A glutamate lies on a strand near the end of bacterial acylphosphatase, with its backbone open to hydrogen bonds. The nanobody followed here starts out with its CDR2 loop laid against that residue.

Target sequence: MQHVHLLVKGRVQGVGFRFSAQQKAKEFNITGWVRNRNDGSVEIEAEGQDEDMTSFIEAIKQGPSPYAKITDVDIDEASTLEGYKAFDIK

Starting nanobody: QVQLVESGGGMVQPGGSLRLSCAASGFTLSEYKMSWVRRAPGKGPEWVSTIYRNLKLTNYADSVKGRFTISRDNAKNTLYLQMNSLKPEDTALYYCAARLYREPLQHWGQGTQVTVSS

Here is the predicted structure of the unmutated complex.
Amino acid sequence: MQHVHLLVKGRVQGVGFRFSAQQKAKEFNITGWVRNRNDGSVEIEAEGQDEDMTSFIEAIKQGPSPYAKITDVDIDEASTLEGYKAFDIK
Amino acid sequence: QVQLVESGGGMVQPGGSLRLSCAASGFTLSEYKMSWVRRAPGKGPEWVSTIYRNLKLTNYADSVKGRFTISRDNAKNTLYLQMNSLKPEDTALYYCAARLYREPLQHWGQGTQVTVSS
């Protein structure tokens, strides 16, 4: 069970990214949230099993929306779980 | 008290290899996200590679992918960068860095110089 934070950079706002990220989270049994940042990046908090998390991160890196262009994904690992129950769009 | 010390740099001809080491003291290296960053003459810092705490993945800049390998030895509390097929554009001061989850402050070493020229 892992808890990670993703900061996604590129052309990622206004392109259906958050909705697509939520759909991928449901597909891989990931809980957490996604939100737009004022600097144009997208921020994700994610919790899930090890293999599910790897699949989710790969899906985010590939661009879950066909209109998004990912230029960088910064990944940080937390030492403790927050205990998210669903994957929310904020 | 917390210290990172890089070593293993030097002069090498194009196509050569070097292995950089980053020895950690005052903390347990395997509890951190660890990165290599380089600074070429007249350039700003360029991210090279990252190894994570628990995620089973390593990441590389496109410019070094397939030539460089990041690794660590937890028993020795040491991070490594194996650099193969070196090119003149790899000439830089190489630093290791440690970052905790969402901490703005990273710990850095002093750097080790790599010079690739004929």

All structures and binding effects here come from computation, not experiment. Numbering runs sequentially along each chain and follows no antibody scheme.

The glutamate is the target's E77, and binder residues 53 to 55 hydrogen-bond to it through their backbone. Nearby, the binder's K33 and R99 form salt bridges with the target's D74 and D76. Each variant is made from the best design so far and compared with it, and only improvements are carried forward.

## Variant 1: positions 53 and 55

Does R53H+L55K affect how the nanobody binds?

Result: It seems to, as predicted binding weakens sharply. Before the edits, the binder's R53 hydrogen-bonds to the target backbone at E77 and A78, and L55 rests against the target's Q2, V4, I57 and E77. The variant has no reliable pose. A charged lysine probably suits that partly greasy patch poorly, though R53H may share the blame.

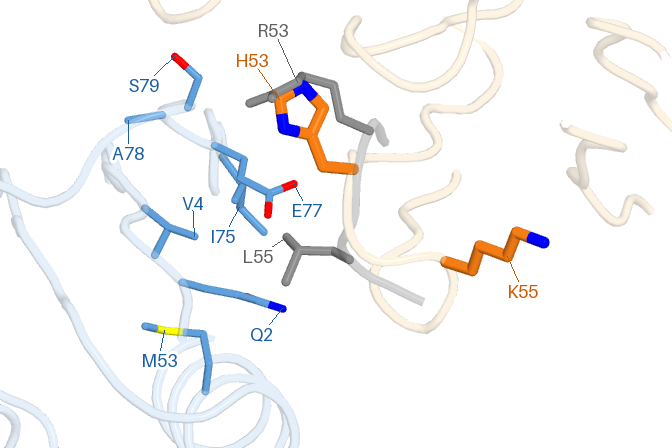
R53H+L55K near target V4, E77 and A78, with old side chains in gray, new ones in orange and target residues in blue. Here and below, any dashes link polar atoms that lie close in one sampled model; some don't hold up in repeat predictions, and the text doesn't count them.

## Variant 2: positions 54 and 105

Can N54L+L105P be regarded as beneficial?

Result: No, it is predicted to be inconsequential. Binder position 54 holds target E77 through its backbone, which leucine can do as well as asparagine, and position 105 has no lasting contact either way. The binder's R53 loses a hydrogen bond to the E77 backbone at no evident cost.

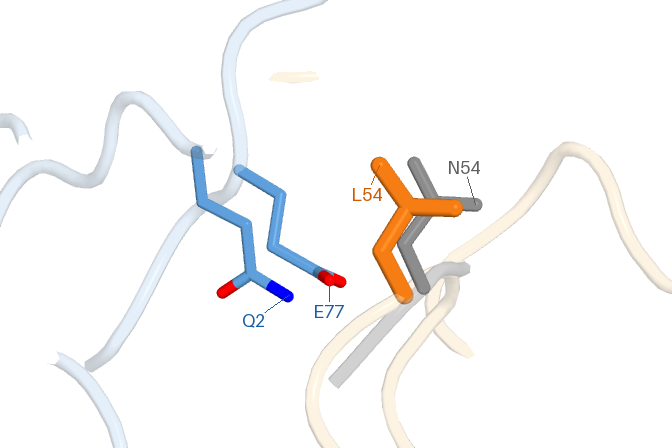
N54L beside target Q2 and E77.

## Variant 3: three aromatic edits

What does Y52F+L55Y+Y101W do to complex formation?

Result: It is predicted to be strongly disfavoured. The binder's Y52 originally leans on target I75 and E77, and Y101 on target H5 and D76 to A78. The variant cannot be placed confidently. Crowding from tyrosine at 55 is plausible, but these edits cannot be separated.

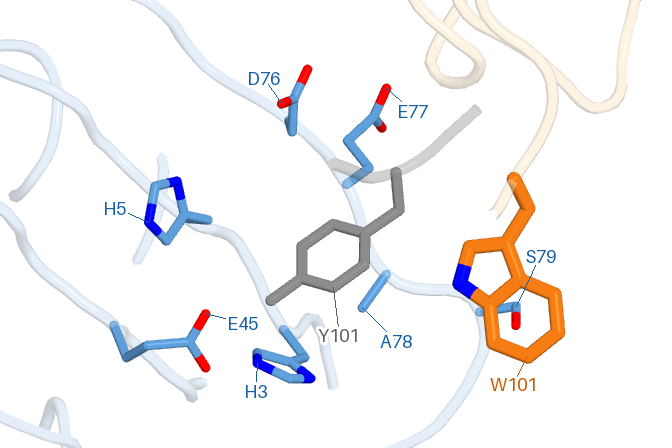
Y101W laid onto the earlier pose, near target H5, E45 and D76 to S79.

## Variant 4: positions 59 and 101

Does N59K+Y101S change binding?

Result: Apparently so, since modelled binding weakens. The binder's N59 starts with a hydrogen bond to target K61, so lysine would bring like charges together. Serine at 101 removes the ring lying against target H5 and the reach to bond with E45. Either could matter, but there is no trustworthy pose to check.

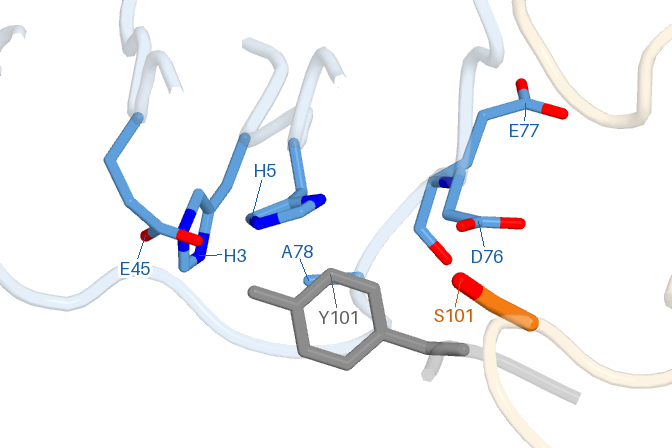
Y101S among target H5, E45 and D76 to A78.

## Variant 5: neighbours in CDR3

Is Y101W+R102N good for engaging the target?

Result: No, the prediction is about the same. Tryptophan keeps the tyrosine's packing partners but drops the hydrogen bond to target E45. Asparagine at 102 gives up contact with target H5 and a salt bridge to E43. Those interactions may be dispensable here, or the larger ring may compensate.

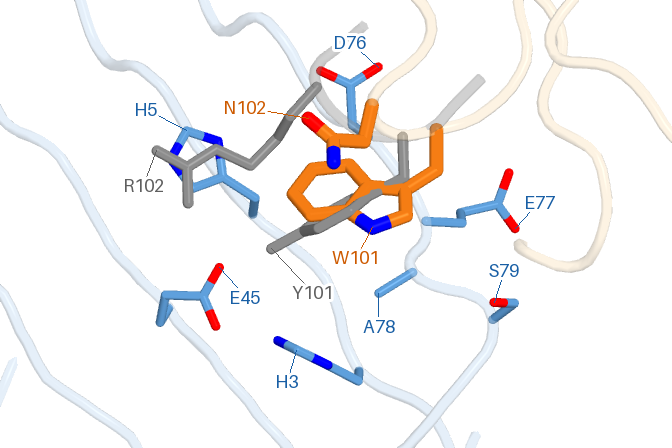
Y101W+R102N near target H5, E45 and D76 to S79.

## Variant 6: positions 55 and 101

How does complex formation respond to L55I+Y101Q?

Result: It is predicted to be essentially unaffected. Isoleucine keeps contact with target V4 and E77 but loses Q2 and I57, while glutamine touches only target E77 and A78. The contacts do not explain why this thinner interface fares as well.

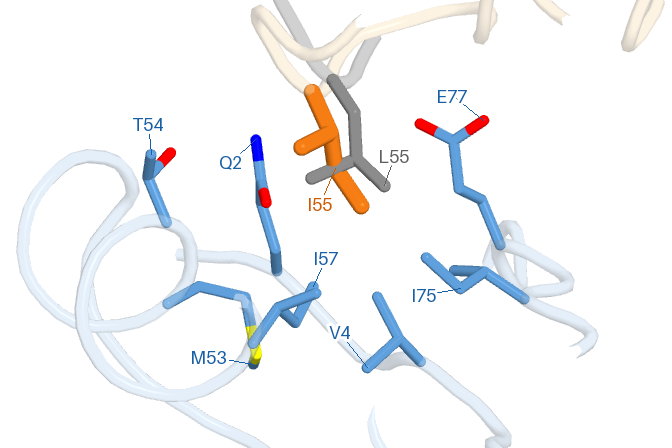
L55I facing target Q2, V4, I57 and E77.

## Variant 7: two charges in CDR2

Does N54R+N59D make a difference to binding?

Result: It seems to, as predicted binding improves. Arginine at 54 keeps the backbone bond to target E77, adds packing against Q2 and reaches D50 for a salt bridge. Aspartate at 59 turns the hydrogen bond with target K61 into a salt bridge. Each new charge meets an opposite one, which probably explains the gain. Both edits are carried forward.

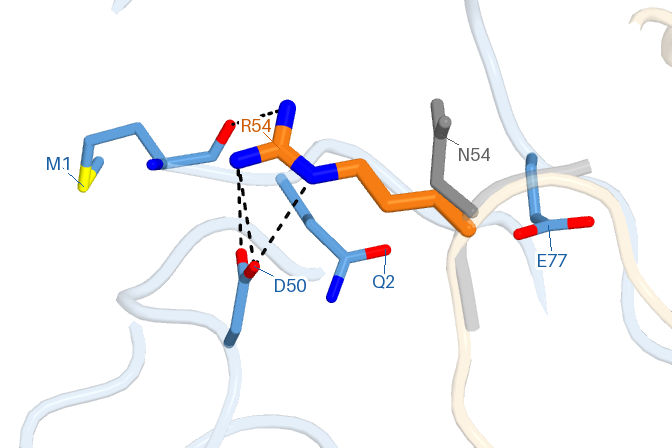
N54R with target Q2, D50 and E77.

## Variant 8: positions 55 and 99

Can L55Y+R99E be counted as helpful?

Result: No, it is predicted to be highly detrimental. The binder's L55 now sits among target Q2, M53, I57 and E77, where tyrosine may be too bulky. R99E puts an acid where arginine pairs with target D74 and D76, inviting repulsion. No dependable pose emerges, so both reasons are inferences.

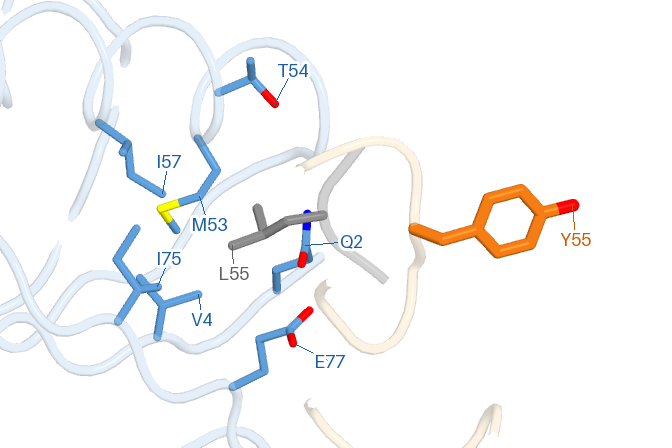
L55Y laid onto the earlier pose, among target Q2, M53, I57 and E77.

## Variant 9: positions 54 and 59

What is the outcome of R54L+D59N for the complex?

Result: Its formation is predicted to be disfavoured. Leucine retains the backbone bond to target E77 but loses Q2 and D50, and asparagine returns to a plain hydrogen bond with target K61. This supports the value of charge pairing without showing which position matters more.

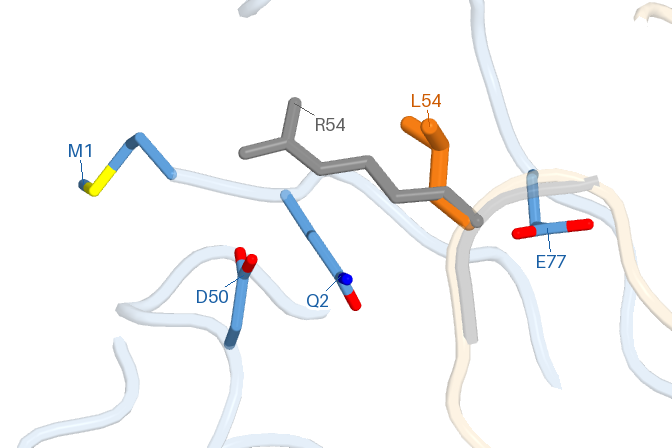
R54L beside target Q2, D50 and E77.

## Variant 10: along CDR2

Does R53K+K56P+L57M alter binding?

Result: It appears to, with computed binding improving. Lysine at 53 keeps arginine's contacts with target E77 and adds a hydrogen bond to its backbone. Proline at 56 just grazes target T54, where the old lysine has no steady contact, and methionine takes over leucine's packing against target I57. Proline may also stiffen the loop, but no single edit can be credited. All three are kept.

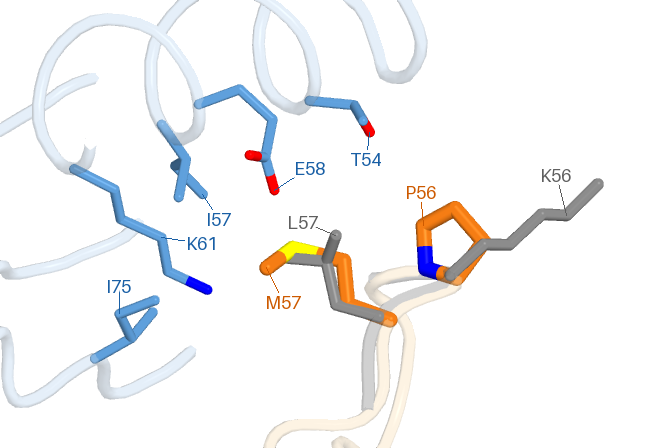
K56P+L57M near target T54, I57 and E58.

## Variant 11: positions 59 and 105

Is D59N+L105N beneficial for engagement?

Result: No, it is predicted to be detrimental. The salt bridge to target K61 again becomes a hydrogen bond, and the binder's R102 stops packing against target D76. Since position 105 has no stable contact before or after, the lost charge at 59 is the likelier cause.

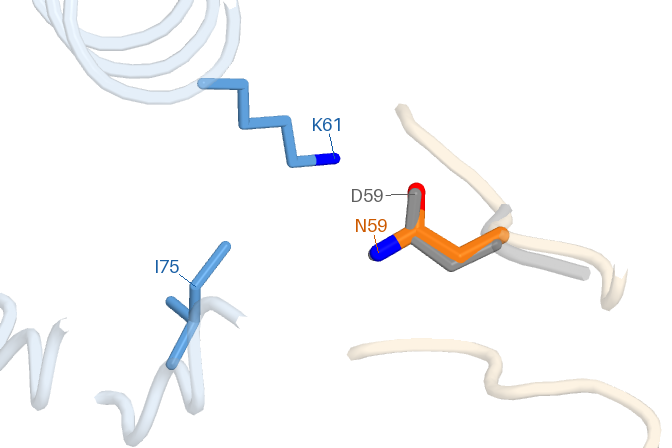
D59N with target K61 and I75.

## Variant 12: positions 55 and 100

What should L55K+L100F do to complex formation?

Result: It is predicted to be heavily disfavoured, and no convincing pose is found. The binder's L100 has no regular partner to lose, whereas L55 lies against target I57 and E77. As in variant 1, a charge in this hydrophobic spot is the natural suspect.

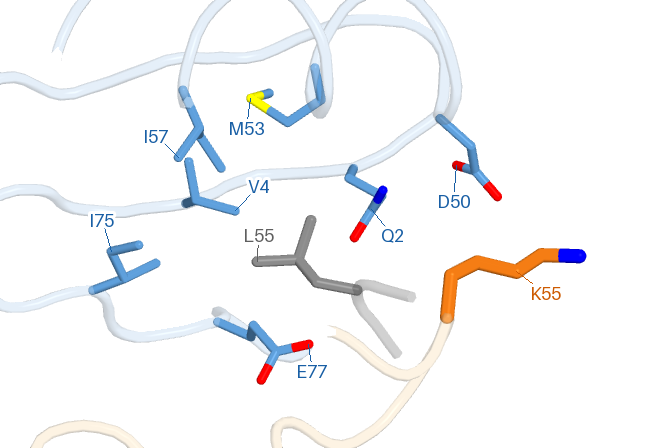
L55K laid onto the earlier pose, near target V4, M53, I57 and E77.

## Variant 13: positions 58 and 99

Does T58K+R99H influence binding?

Result: It seems to, as predicted binding gets stronger. Binder position 58 makes no steady contact with either side chain. Histidine at 99 gives up the salt bridges to target D74 and D76, and the binder's Y101 loses its hydrogen bond to target E45. The contacts do not account for the gain, though they suggest R99's bridges are expendable. Both edits join the best design so far.

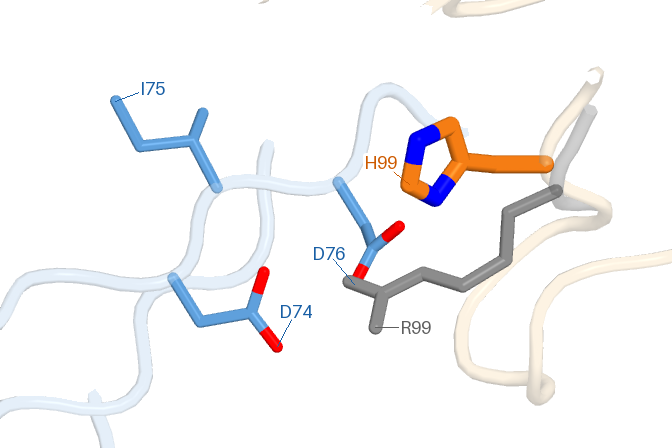
R99H opposite target D74, I75 and D76.

## Variant 14: positions 54 and 101

Can R54L+Y101R be regarded as an advantage?

Result: No, it is predicted to do great harm. Position 54 now offers only its backbone bond to target E77, and leucine preserves that. Arginine at 101 loses all the ring's packing against target H5 and D76 to A78. Salt bridges from the binder's K33 to target D76 and from R102 to target E43 also vanish, so Y101R looks the more disruptive edit.

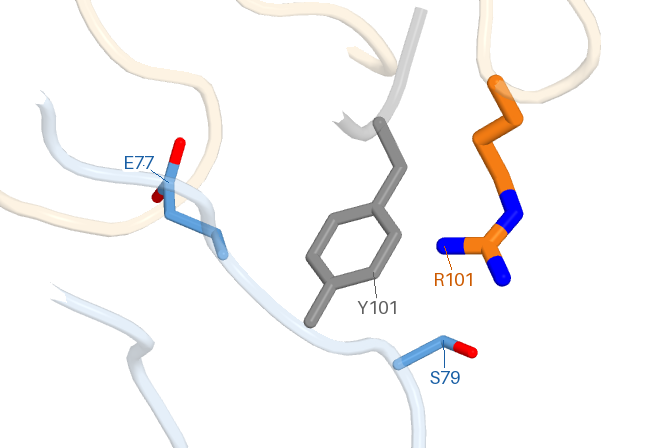
Y101R near target E77 and S79, with the old binder laid onto the new pose.

## Variant 15: positions 53, 54 and 57

How does the complex fare with K53R+R54L+M57L?

Result: Its formation is predicted to be disfavoured. Binder positions 53 and 54 keep their contacts with target E77. At 57, methionine now touches both T54 and I57 on the target helix, while leucine reaches only I57. That lost packing may contribute, although the other edits cannot be excluded.

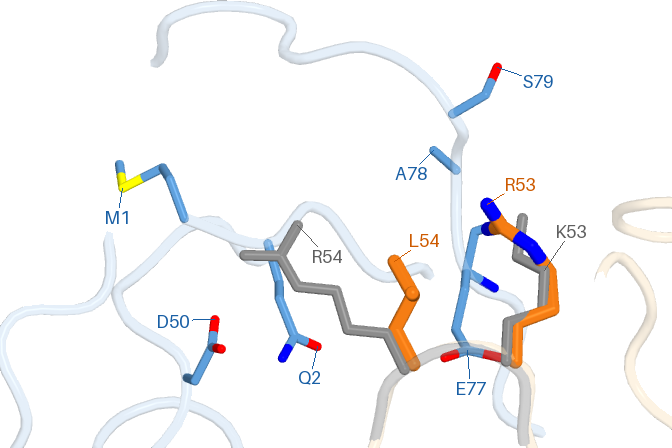
K53R+R54L near target Q2, D50, E77 and A78.

## Variant 16: three basic side chains

Does R54K+L55R+R102K affect binding?

Result: It appears to, with expected binding much weaker and no reliable pose. Two edits preserve charge, though lysine may not reproduce the way binder R102 meets target H5, E43 and D76. L55R is the most drastic chemically, placing a long, charged side chain where leucine contacts target I57, and it is a plausible cause.

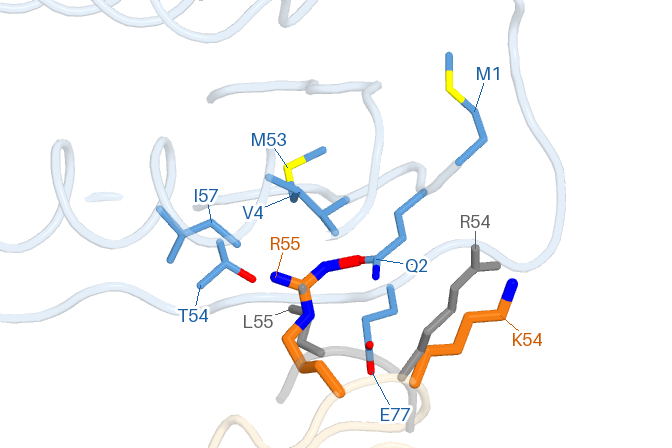
R54K+L55R beside target Q2, V4, I57 and E77.

## Variant 17: isoleucine and phenylalanine

Does L55I+Y101F benefit engagement of the target?

Result: No, it is predicted to be severely detrimental. Phenylalanine keeps the tyrosine's packing partners, while isoleucine holds on to target E77 but loses I57. The binder's M57 gains contact with target E58. Such small shifts do not explain so large a drop, especially as L55I is tolerated in variant 6, in a different background.

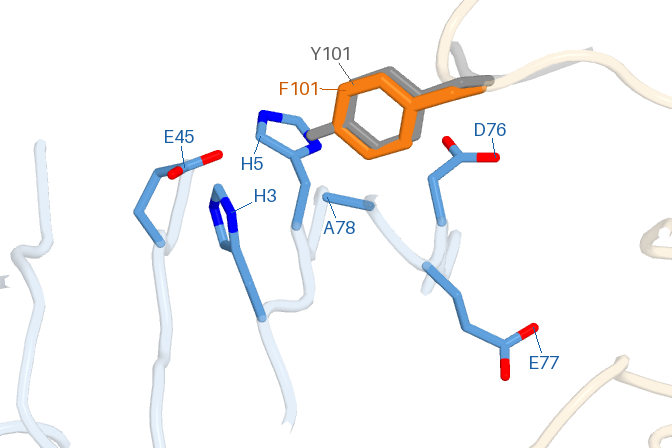
Y101F among target H5, E45 and D76 to A78.

## Variant 18: positions 52 and 102

What does Y52A+R102H mean for complex formation?

Result: It is predicted to be strongly disfavoured, and the variant cannot be positioned with confidence. Alanine removes the ring covering target I75 and E77, and histidine is unlikely to maintain arginine's salt bridge to target E43. Because variant 5 tolerates losing R102, Y52A is the likelier cause, though it is never tested alone.

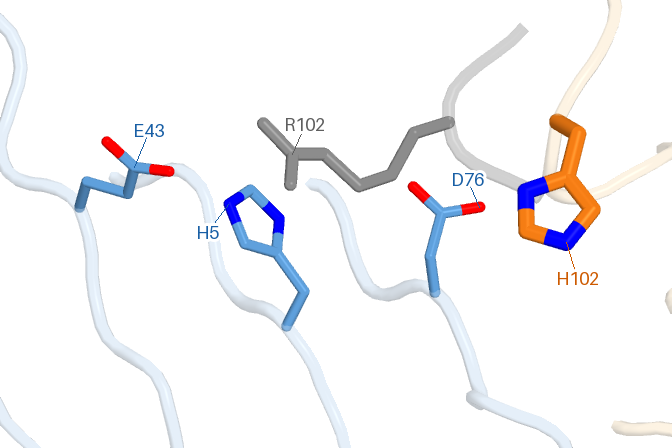
R102H laid onto the earlier pose, near target H5, E43 and D76.

## The final design

The overall best is variant 13, which carries R53K+N54R+K56P+L57M+T58K+N59D+R99H. It is predicted to bind far better than the starting nanobody, and its interface is modelled with confidence.

Final sequence: QVQLVESGGGMVQPGGSLRLSCAASGFTLSEYKMSWVRRAPGKGPEWVSTIYKRLPMKDYADSVKGRFTISRDNAKNTLYLQMNSLKPEDTALYYCAAHLYREPLQHWGQGTQVTVSS

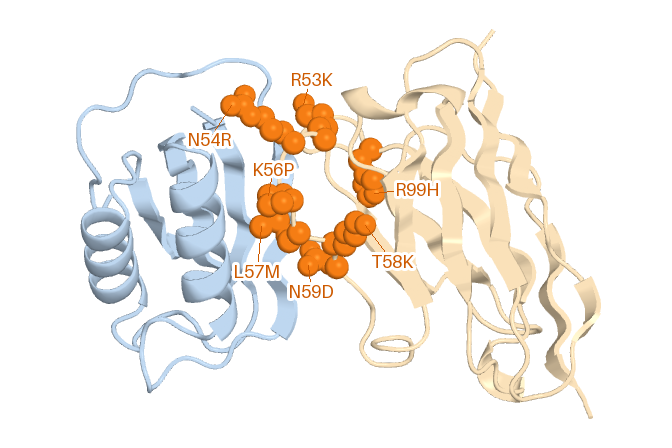
The whole final complex, with the target in pale blue, the binder in pale orange and side chains that differ from the start as orange spheres.

## What this target wants

The predictions favour a binder whose backbone at 53 to 55 hydrogen-bonds to target E77, with Y52 and Y101 packed along the same stretch and K33 pairing with target D74 and D76. K33 is never edited, so its role rests on contacts alone. Tyrosine is the safest choice at 101: tryptophan and glutamine each appear in a neutral variant, while serine, arginine and phenylalanine appear only in poorer ones.

Toward the target helix, the favoured side chains are leucine at 55, proline at 56, methionine at 57 and an aspartate at 59 to meet target K61. Lysine at 53 and arginine at 54 accompany predicted gains, although R54's salt bridge does not persist.

Avoid lysine, arginine or tyrosine at binder position 55, since every variant carrying one is predicted to bind far worse, albeit always alongside other edits. Removing the ring at 52 or the negative charge at 59 also looks costly. Salt bridges are best judged individually: the predictions consistently favour the one to target K61, yet the best design does without those from position 99.